# Design review: a minibinder for a bacterial nucleotidyltransferase family protein

The starting design is an 83-residue helical minibinder that rests its first three helices against the target, a bacterial nucleotidyltransferase family protein.

Target sequence: MNLMKILQNKKEEILSIAQSHGAISLRLFGSLARGDDHPESDIDFLVEMEPGRSLLDLIAMKHEIEDLIHKKVDVLTEQALSPYIRKDVLRDSIAL

Starting design: MSEEREEERFFLVLLLFSAAIEFSREGRYDLAGFVFRVLERMVPGDELERIMELYKEHEPRVSGISPDLRDALARIAERYLRR

Here is the predicted structure of the unmutated complex.
Amino acid sequence: MNLMKILQNKKEEILSIAQSHGAISLRLFGSLARGDDHPESDIDFLVEMEPGRSLLDLIAMKHEIEDLIHKKVDVLTEQALSPYIRKDVLRDSIAL
Amino acid sequence: MSEEREEERFFLVLLLFSAAIEFSREGRYDLAGFVFRVLERMVPGDELERIMELYKEHEPRVSGISPDLRDALARIAERYLRR
């Protein structure tokens, strides 16, 4: 089963986890968003967080999604992106 | 090595973790991420999980690193992130 299919099968659960930790939005970026992924690719999420949240929420979100789908996940905010790639990532990102 | 040195190491890791949390609360997730990646290389993953749980349980007592340490970490992190 490819990575996108795994995500679609678990979409509501992934969104529920993200929302419980203060995510206002959750998008995909990286190889999966570009269609360049393979089975061992990381799954890269771009998140916007409620004010007052912290790194603890991002770490919990990452771990809970990883436990759900059994794939390595990275969770980043826009500000954590390198300035050199930020525009490209934002342009290419897609809604889960 | 001695228990005193291990206690000093634990306290340092806790201070760095507190700094990462403070950066993220300010919206500086770039600085927070840098400090946390340093922590991940310094300590085993299960030890880091234990520290996170202790921090959440005792948060009011461990927050508030010195401004000088905060500024030094920010300067180092910003230099790394520009590359």
């Amino acid at each position: 089963m490819n990575l996108m299919k795994i995500l679609q099968n678990k979409k509501e659960e992934i969104l529920s986890i993200a929302q419980s930790h203060g995510a206002i939005s959750l998008r995909l970026f990286g190889s999966l968003a570009r269609g360049d992924d393979h089975p061992e690719s990381d799954i890269d999420f771009l998140v916007e967080m409620e004010p007052g949240r912290s790194l603890l929420d991002l770490i919990a979100m990452k771990h809970e999604i990883e436990d759900l789908i059994h794939k390595k996940v990275d969770v980043l905010t826009e500000q954590a992106l390198s300035p050199y790639i930020r525009k490209d990532v934002l342009r290419d990102s897609i809604a889960l | 090595m001695s228990e005193e040195r291990e206690e000093e190491r634990f306290f340092l890791v806790l201070l760095l973790f507190s700094a990462a949390i403070e950066f993220s609360r300010e919206g500086r997730y770039d600085l927070a991420g840098f400090v946390f990646r340093v922590l991940e290389r310094m300590v085993p993953g299960d030890e880091l999980e234990r520290i996170m749980e202790l921090y959440k349980e005792h948060e009011p007592r461990v927050s508030g690193i010195s401004p000088d340490l905060r500024d030094a970490l920010a300067r180092i992190a910003e230099r790394y992130l520009r590359r």

The interface centres on the target's hydrophobic Leu55, Leu56 and Ile59, which the binder surrounds with Phe17, Ile21, Phe36, Met52, Tyr55 and Lys56. Binder Ser24 hydrogen-bonds to the backbone of target Leu55 and, like its neighbour Arg25, lies against target Ser54. Binder Tyr29 and Asp30 extend the footprint to target Thr77 and Gln79.

Every structure and effect described here comes from comparing computer predictions, and none is measured. All substitutions are in the binder.

## Design 1

Tyr29→Trp and Gly33→Gln together are predicted to strengthen binding greatly, and both are carried forward. The tyrosine hydrogen-bonds to the backbone of target Arg53 and touches target Leu58 and Thr77. The larger tryptophan gives up that bond but spreads across target Met49, Arg53, Ser54, Leu55, Leu58, Thr77 and Gln79.

One turn along helix 2, Gly33 has no steady contact. Gln33 hydrogen-bonds to the target backbone at Val75 and Thr77 and to the Thr77 side chain, while resting against target Leu76 and Ala80. Both the broader ring and an amide that pairs with exposed backbone plausibly help, though their shares cannot be separated here.

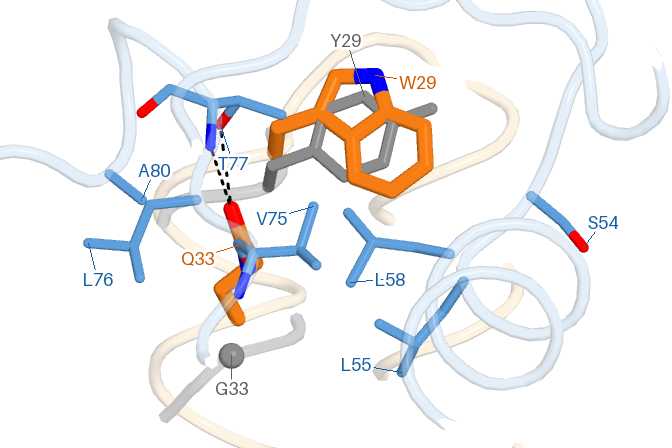
Tyr29→Trp and Gly33→Gln, with old side chains in gray, new ones in orange, and target residues including Leu55, Leu58, Val75 and Thr77 in blue. Each close-up shows one of several predicted models, with close polar atoms joined by dashes; only those that persist from model to model count as bonds in the text.

## Design 2

Arg28→Glu makes little difference to predicted binding and is not kept. Either side chain at this loop position only grazes target Gln79, which may be why reversing the charge is tolerated. New contacts between the binder's C-terminal end and target Ser82 and Tyr84 bring no evident benefit.

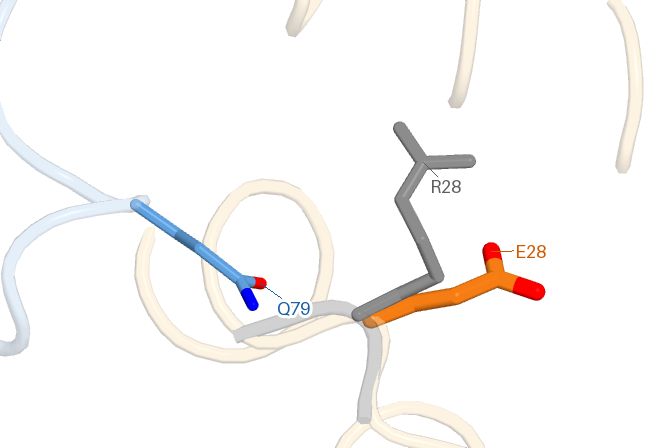
Arg28→Glu beside target Gln79.

## Design 3

The Trp29→Thr variant is predicted to underperform the best design so far by a wide margin, so Trp29 stays. The variant cannot be placed reliably on the target, leaving its contacts unknown. A short, branched threonine presumably cannot cover the surface that the indole spans between target Met49, Leu58 and Gln79.

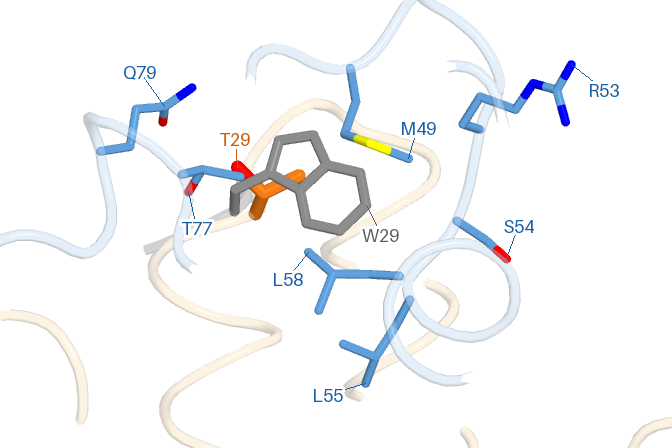
Trp29→Thr laid onto the earlier design's pose, among target residues including Met49, Leu58, Thr77 and Gln79.

## Design 4

Against the target, the Ile21→Val form is predicted to perform better than the best design so far, and it is carried forward. On helix 1, isoleucine touches target Leu55 and Leu56, whereas valine here keeps only Leu56. Removing a methyl group may ease a tight fit while preserving hydrophobic character, but the contacts alone do not explain the gain.

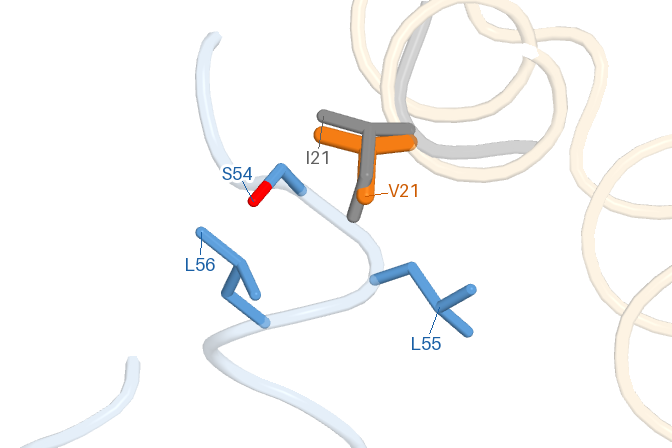
Ile21→Val with target Ser54, Leu55 and Leu56.

## Design 5

With Ala20→Gly in place, predicted binding falls, and alanine is retained. Both residues only brush target Leu55. Elsewhere, binder Phe36 gains contact with target Lys62, while binder Lys56 loses target Leu56. Glycine's flexibility may unsettle helix 1, or the alanine methyl may fill a small space usefully.

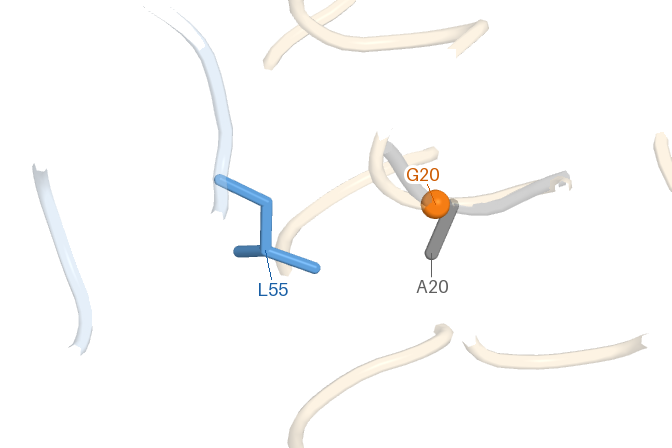
Ala20→Gly next to target Leu55.

## Design 6

Phe17→Leu, Val38→Phe, Glu49→Arg and Met52→Val give a binder expected to be tighter than the best design so far, and all four are carried forward. On helix 3, Glu49 has no steady contact, but Arg49 lies against target His63 and forms salt bridges with target Glu66 and Asp67. Binder Glu40 also gains a salt bridge with target Lys62, although it comes near the like-charged target Asp74.

Val52 keeps methionine's contact with target Ile59. Leu17 only skims that residue, where phenylalanine pressed on both target Leu56 and Ile59, and binder position 38 stays off the interface. Matching a positive charge to the acidic patch is an appealing explanation, but no design isolates it.

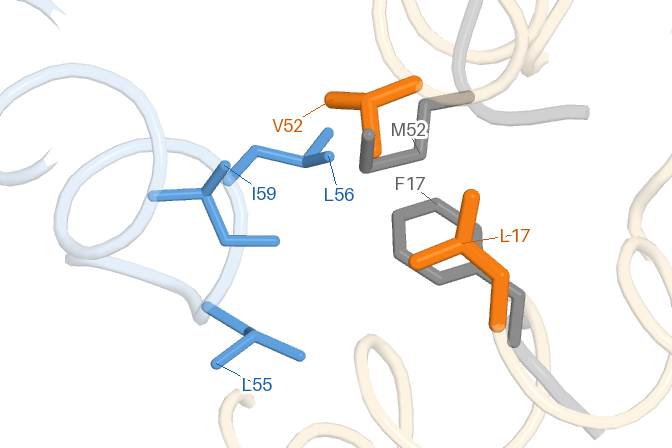
Phe17→Leu and Met52→Val with target Leu55, Leu56 and Ile59.

## Design 7

Leu17→Tyr and Ala32→Tyr are predicted to weaken binding severely, and neither is kept. Beforehand, binder Leu17 lightly touches target Ile59, and binder Ala32 lightly touches target Leu55. With the tyrosines, no dependable binding arrangement emerges. Since position 17 accommodated phenylalanine earlier, crowding at position 32 is the likelier cause, though it is not tested alone.

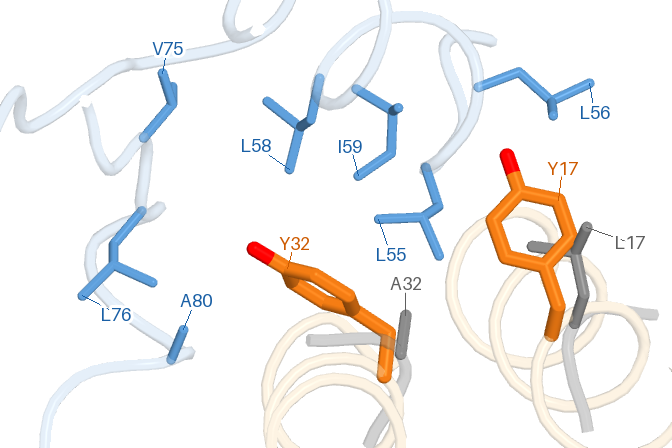
Ala32→Tyr and Leu17→Tyr with target residues including Leu55, Leu56, Leu58 and Ile59.

## Design 8

Arg28→Glu with Lys56→Arg is neither a gain nor a loss for predicted binding, and the pair is set aside. Binder position 28 remains at the fringe of target Gln79. On helix 3, arginine exchanges lysine's packing against target Leu56 for a hydrogen bond to its backbone, apparently an even trade.

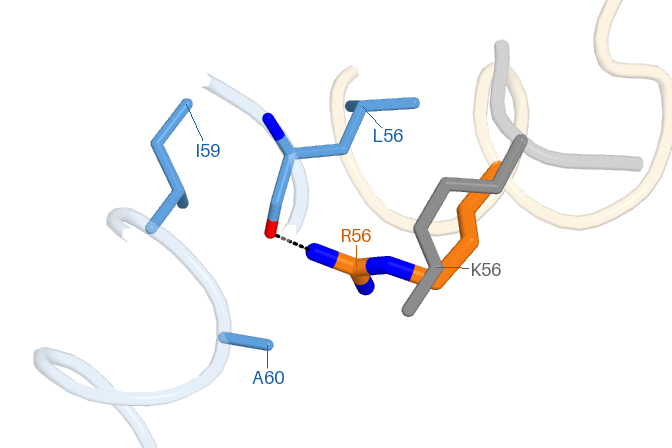
Lys56→Arg with target Leu56, Ile59 and Ala60.

## Design 9

The variant with Glu47→Arg and Lys56→Arg roughly matches the best design so far in computed binding and does not replace it. Binder position 47, on helix 3, has no steady contact with either charge. Arg56 now only grazes target Leu56 and Ala60, and binder Arg49 loses its salt bridge to target Glu66, suggesting that this particular bridge is dispensable.

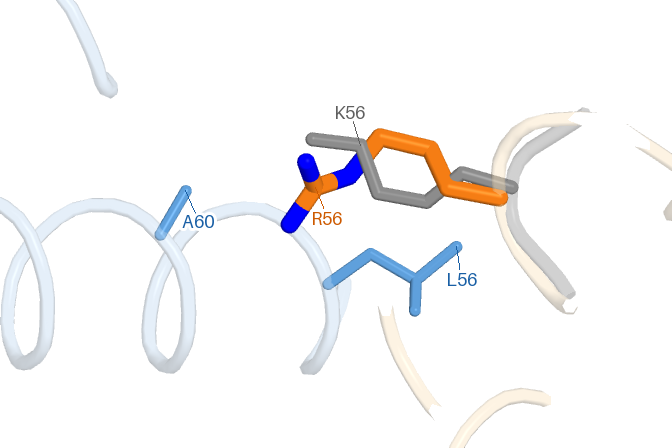
Lys56→Arg beside target Leu56 and Ala60.

## Design 10

The form carrying Met42→Leu and Lys56→Arg is modelled to bind on a par with the best design so far, and neither substitution is kept. Binder position 42, on helix 2, stays out of steady contact. Arg56 again replaces packing on target Leu56 with a backbone hydrogen bond, without apparent advantage.

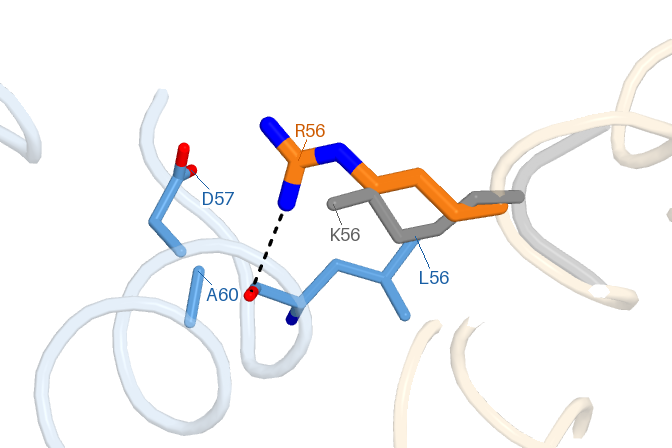
Lys56→Arg with target Leu56, Asp57 and Ala60.

## Design 11

With Lys56→Arg and Tyr80→Arg in place, predicted binding stays level, and both are dropped. Arg56 skims target Leu56 and Ala60, while position 80 on the binder's fourth helix has no lasting contact before or after. The backbone hydrogen bond from binder Arg82 to target Tyr84 disappears, so it probably contributes little.

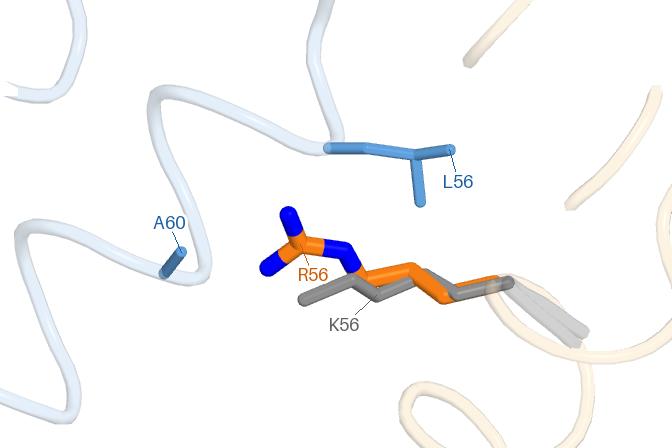
Lys56→Arg near target Leu56 and Ala60.

## Design 12

Ala20→Leu, Asp30→Gly, Arg37→Trp and Val52→Thr give a binder expected to be much looser than the best design so far, and none is kept. Leu20 presses on target Leu55 and Leu56, where alanine hardly reached. Gly30 loosens the contact with target Gln79, Trp37 loses arginine's light touch on target Leu76 and Ala80, and Thr52 switches from target Ile59 to Leu56.

Helix 1 appears to shift: binder Ser24 stops packing against target Leu55, and binder Arg25 moves from target Ser54 to Gly52. Bulk at position 20 could cause this, although the other substitutions may share the blame.

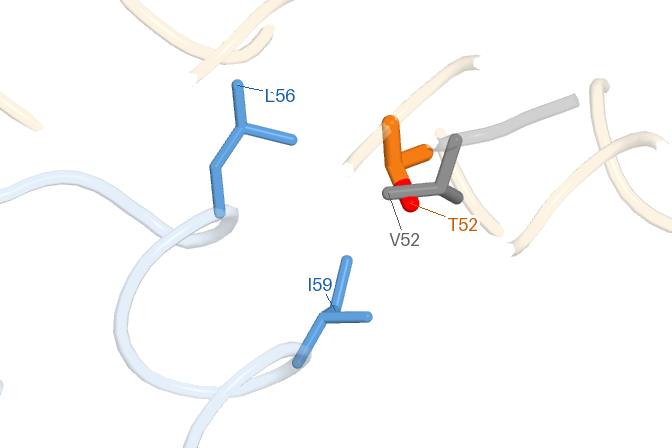
Val52→Thr with target Leu56 and Ile59.

## Design 13

Leu31→Arg and Gly45→Pro are predicted to leave binding essentially unchanged and are not adopted. These positions, on binder helices 2 and 3, make no steady target contact in either form, which probably explains their tolerance.

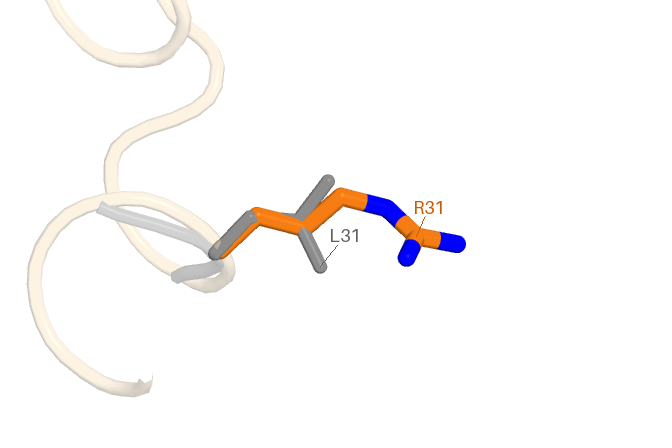
Leu31→Arg, with no target residue close enough to be drawn.

## Design 14

Leu14→Phe with Glu47→Arg amounts to a non-event for predicted binding, and the best design so far stands. Like the residues they replace, the new ring on helix 1 and the new charge on helix 3 find no lasting partner on the target.

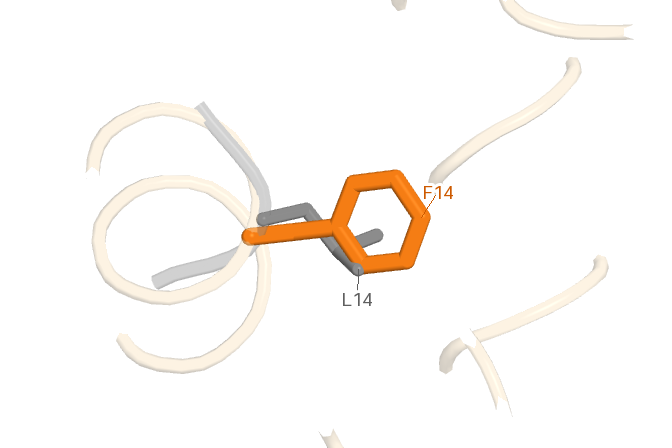
Leu14→Phe, with no target residue near enough to appear.

## Design 15

The variant with Gln33→Ala, Arg49→Trp, Leu81→Tyr and Arg83→Leu falls far short of the best design so far in predicted binding and is discarded. Ala33 still touches target Ala80 but loses the hydrogen bonds to target Val75 and Thr77. Trp49 keeps target His63 but loses the salt bridges to target Glu66 and Asp67.

At the binder's tail, Tyr81 settles more firmly on target Pro83, and position 83 remains peripheral. The lost polar interactions, which also include binder Glu40 with target Lys62, probably outweigh that added packing.

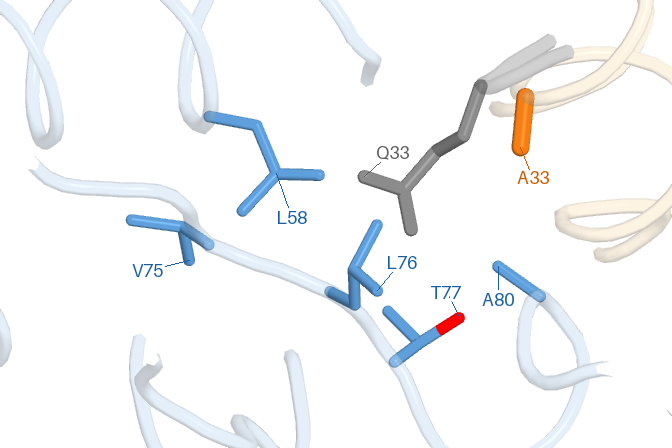
Gln33→Ala with target Leu58, Val75, Leu76, Thr77 and Ala80.

## Design 16

Against the target, the form with Val21→Thr, Arg37→Tyr, Arg49→Ile and Arg82→Leu is predicted to perform worse than the best design so far, and it is not kept. Thr21 brings a hydroxyl to the hydrophobic patch, touching target Leu56 but not Leu55. Ile49 retains target His63 without the salt bridges. Tyr37 loses a faint contact, and Leu82 loses the backbone bond to target Tyr84. Binder positions 21 and 49 seem the likeliest sources of the decline.

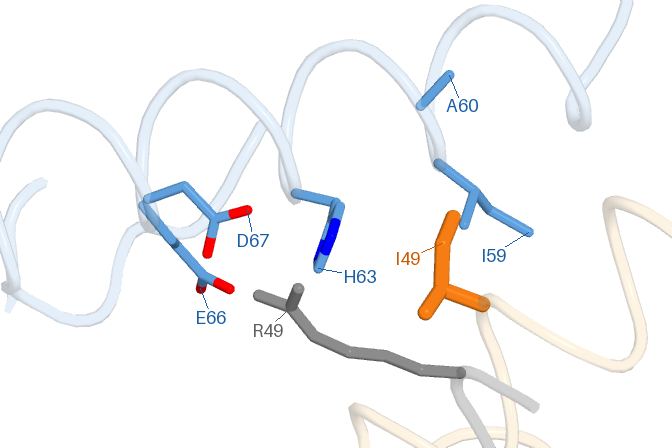
Arg49→Ile with target residues including His63, Glu66 and Asp67.

## Design 17

With Ala20→Val and Arg83→Glu in place, predicted binding falls sharply, and both are rejected. Glu83 loses only glancing contacts with target Ser82 and Tyr84. Val20 pushes against target Leu55 and Leu56, and the rearrangement of design 12 recurs: binder Ser24 loses its packing on target Leu55, and binder Arg25 moves to target Gly52. The repetition suggests that a larger residue at position 20 displaces helix 1, although neither design isolates it.

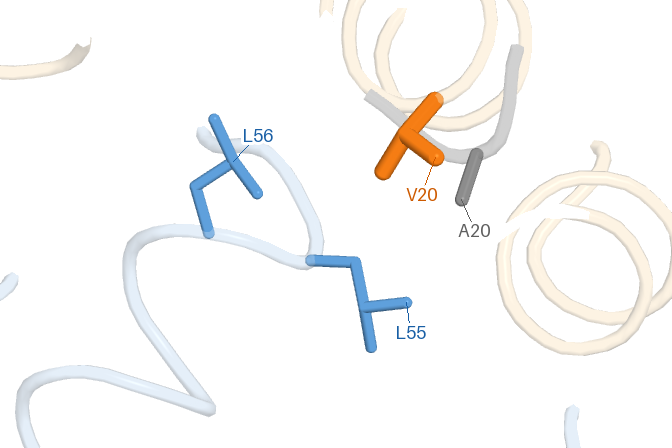
Ala20→Val with target Leu55 and Leu56.

## Design 18

Leu17→Asp, Gln33→Glu, Leu81→Met and Arg83→Asn yield a binder expected to be far looser than the best design so far, and none is retained. Its placement is too uncertain to assign contacts. Asp17 would put a charge near hydrophobic target Ile59, and Glu33 lacks the amide hydrogens that glutamine can donate to the target backbone. Either seems more costly than altering the binder's lightly engaged tail.

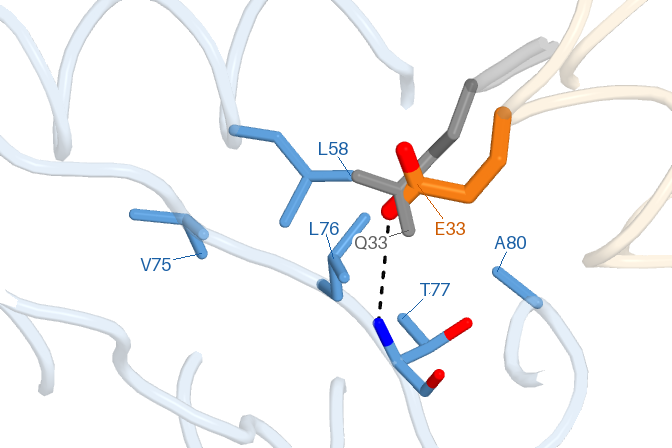
Gln33→Glu with target Leu58, Val75, Leu76, Thr77 and Ala80.

## Design 19

Arg25→Tyr, Gly27→Ser, Trp29→Gln and Arg82→Ser are predicted to weaken binding, and none is carried forward. Tyr25 preserves the contact with target Ser54, Ser82 keeps the backbone bond to target Tyr84, and Ser27 makes one to target Gln79. Gln29, however, only skims most of the surface that tryptophan covered, and binder Gln33 loses its bond to target Val75. Losing the indole is the probable cause, consistent with design 3, though the drop is smaller here.

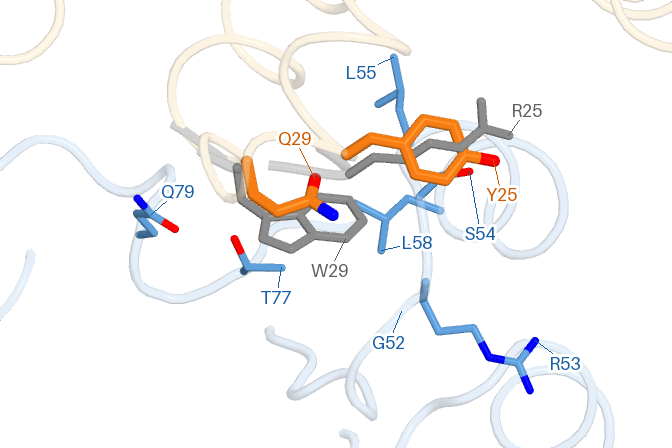
Trp29→Gln and Arg25→Tyr with target residues including Arg53, Ser54, Leu58 and Gln79.

## The best design and what this target wants

Design 6 is the best overall, with a confidently modelled interface and predicted binding far better than the start. It carries Phe17→Leu, Ile21→Val, Tyr29→Trp, Gly33→Gln, Val38→Phe, Glu49→Arg and Met52→Val.

Final design: MSEEREEERFFLVLLLLSAAVEFSREGRWDLAQFVFRFLERMVPGDELRRIVELYKEHEPRVSGISPDLRDALARIAERYLRR

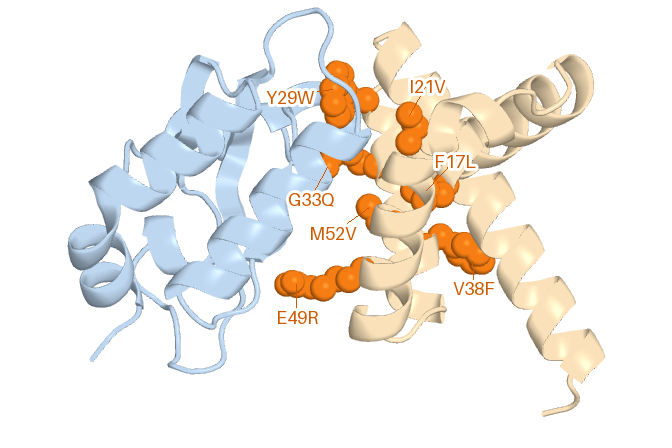
The whole final complex, with the target in pale blue, the binder in pale orange and side chains that differ from the start as orange spheres.

The predictions favor a broad aromatic side chain at binder position 29, with tryptophan covering the surface around target Leu58 and Thr77. They also favor a neutral amide, Gln33, facing the target backbone at Val75 and Thr77, and a long positive side chain, Arg49, facing target Glu66 and Asp67. The evidence for these last two comes only from combined substitutions.

Around target Leu55, Leu56 and Ile59, the predictions favor a close, largely hydrophobic fit. Valine is preferred to isoleucine at binder position 21, and alanine is the best residue tried at 20. Binder Phe36, Val52, Tyr55 and Lys56 complete the packing, and Ser24 supplies a hydrogen bond to the target backbone. Arginine at binder position 56 offers no predicted gain, nor do the substitutions tried at 14, 28, 31, 42, 45, 47 and 80.

The predictions argue most directly against threonine at binder position 29 and glycine at 20. Less directly, they advise against extra bulk at 20 or 32, polar or charged residues at 17 or 21, and giving up the amide at 33 or the positive charge at 49.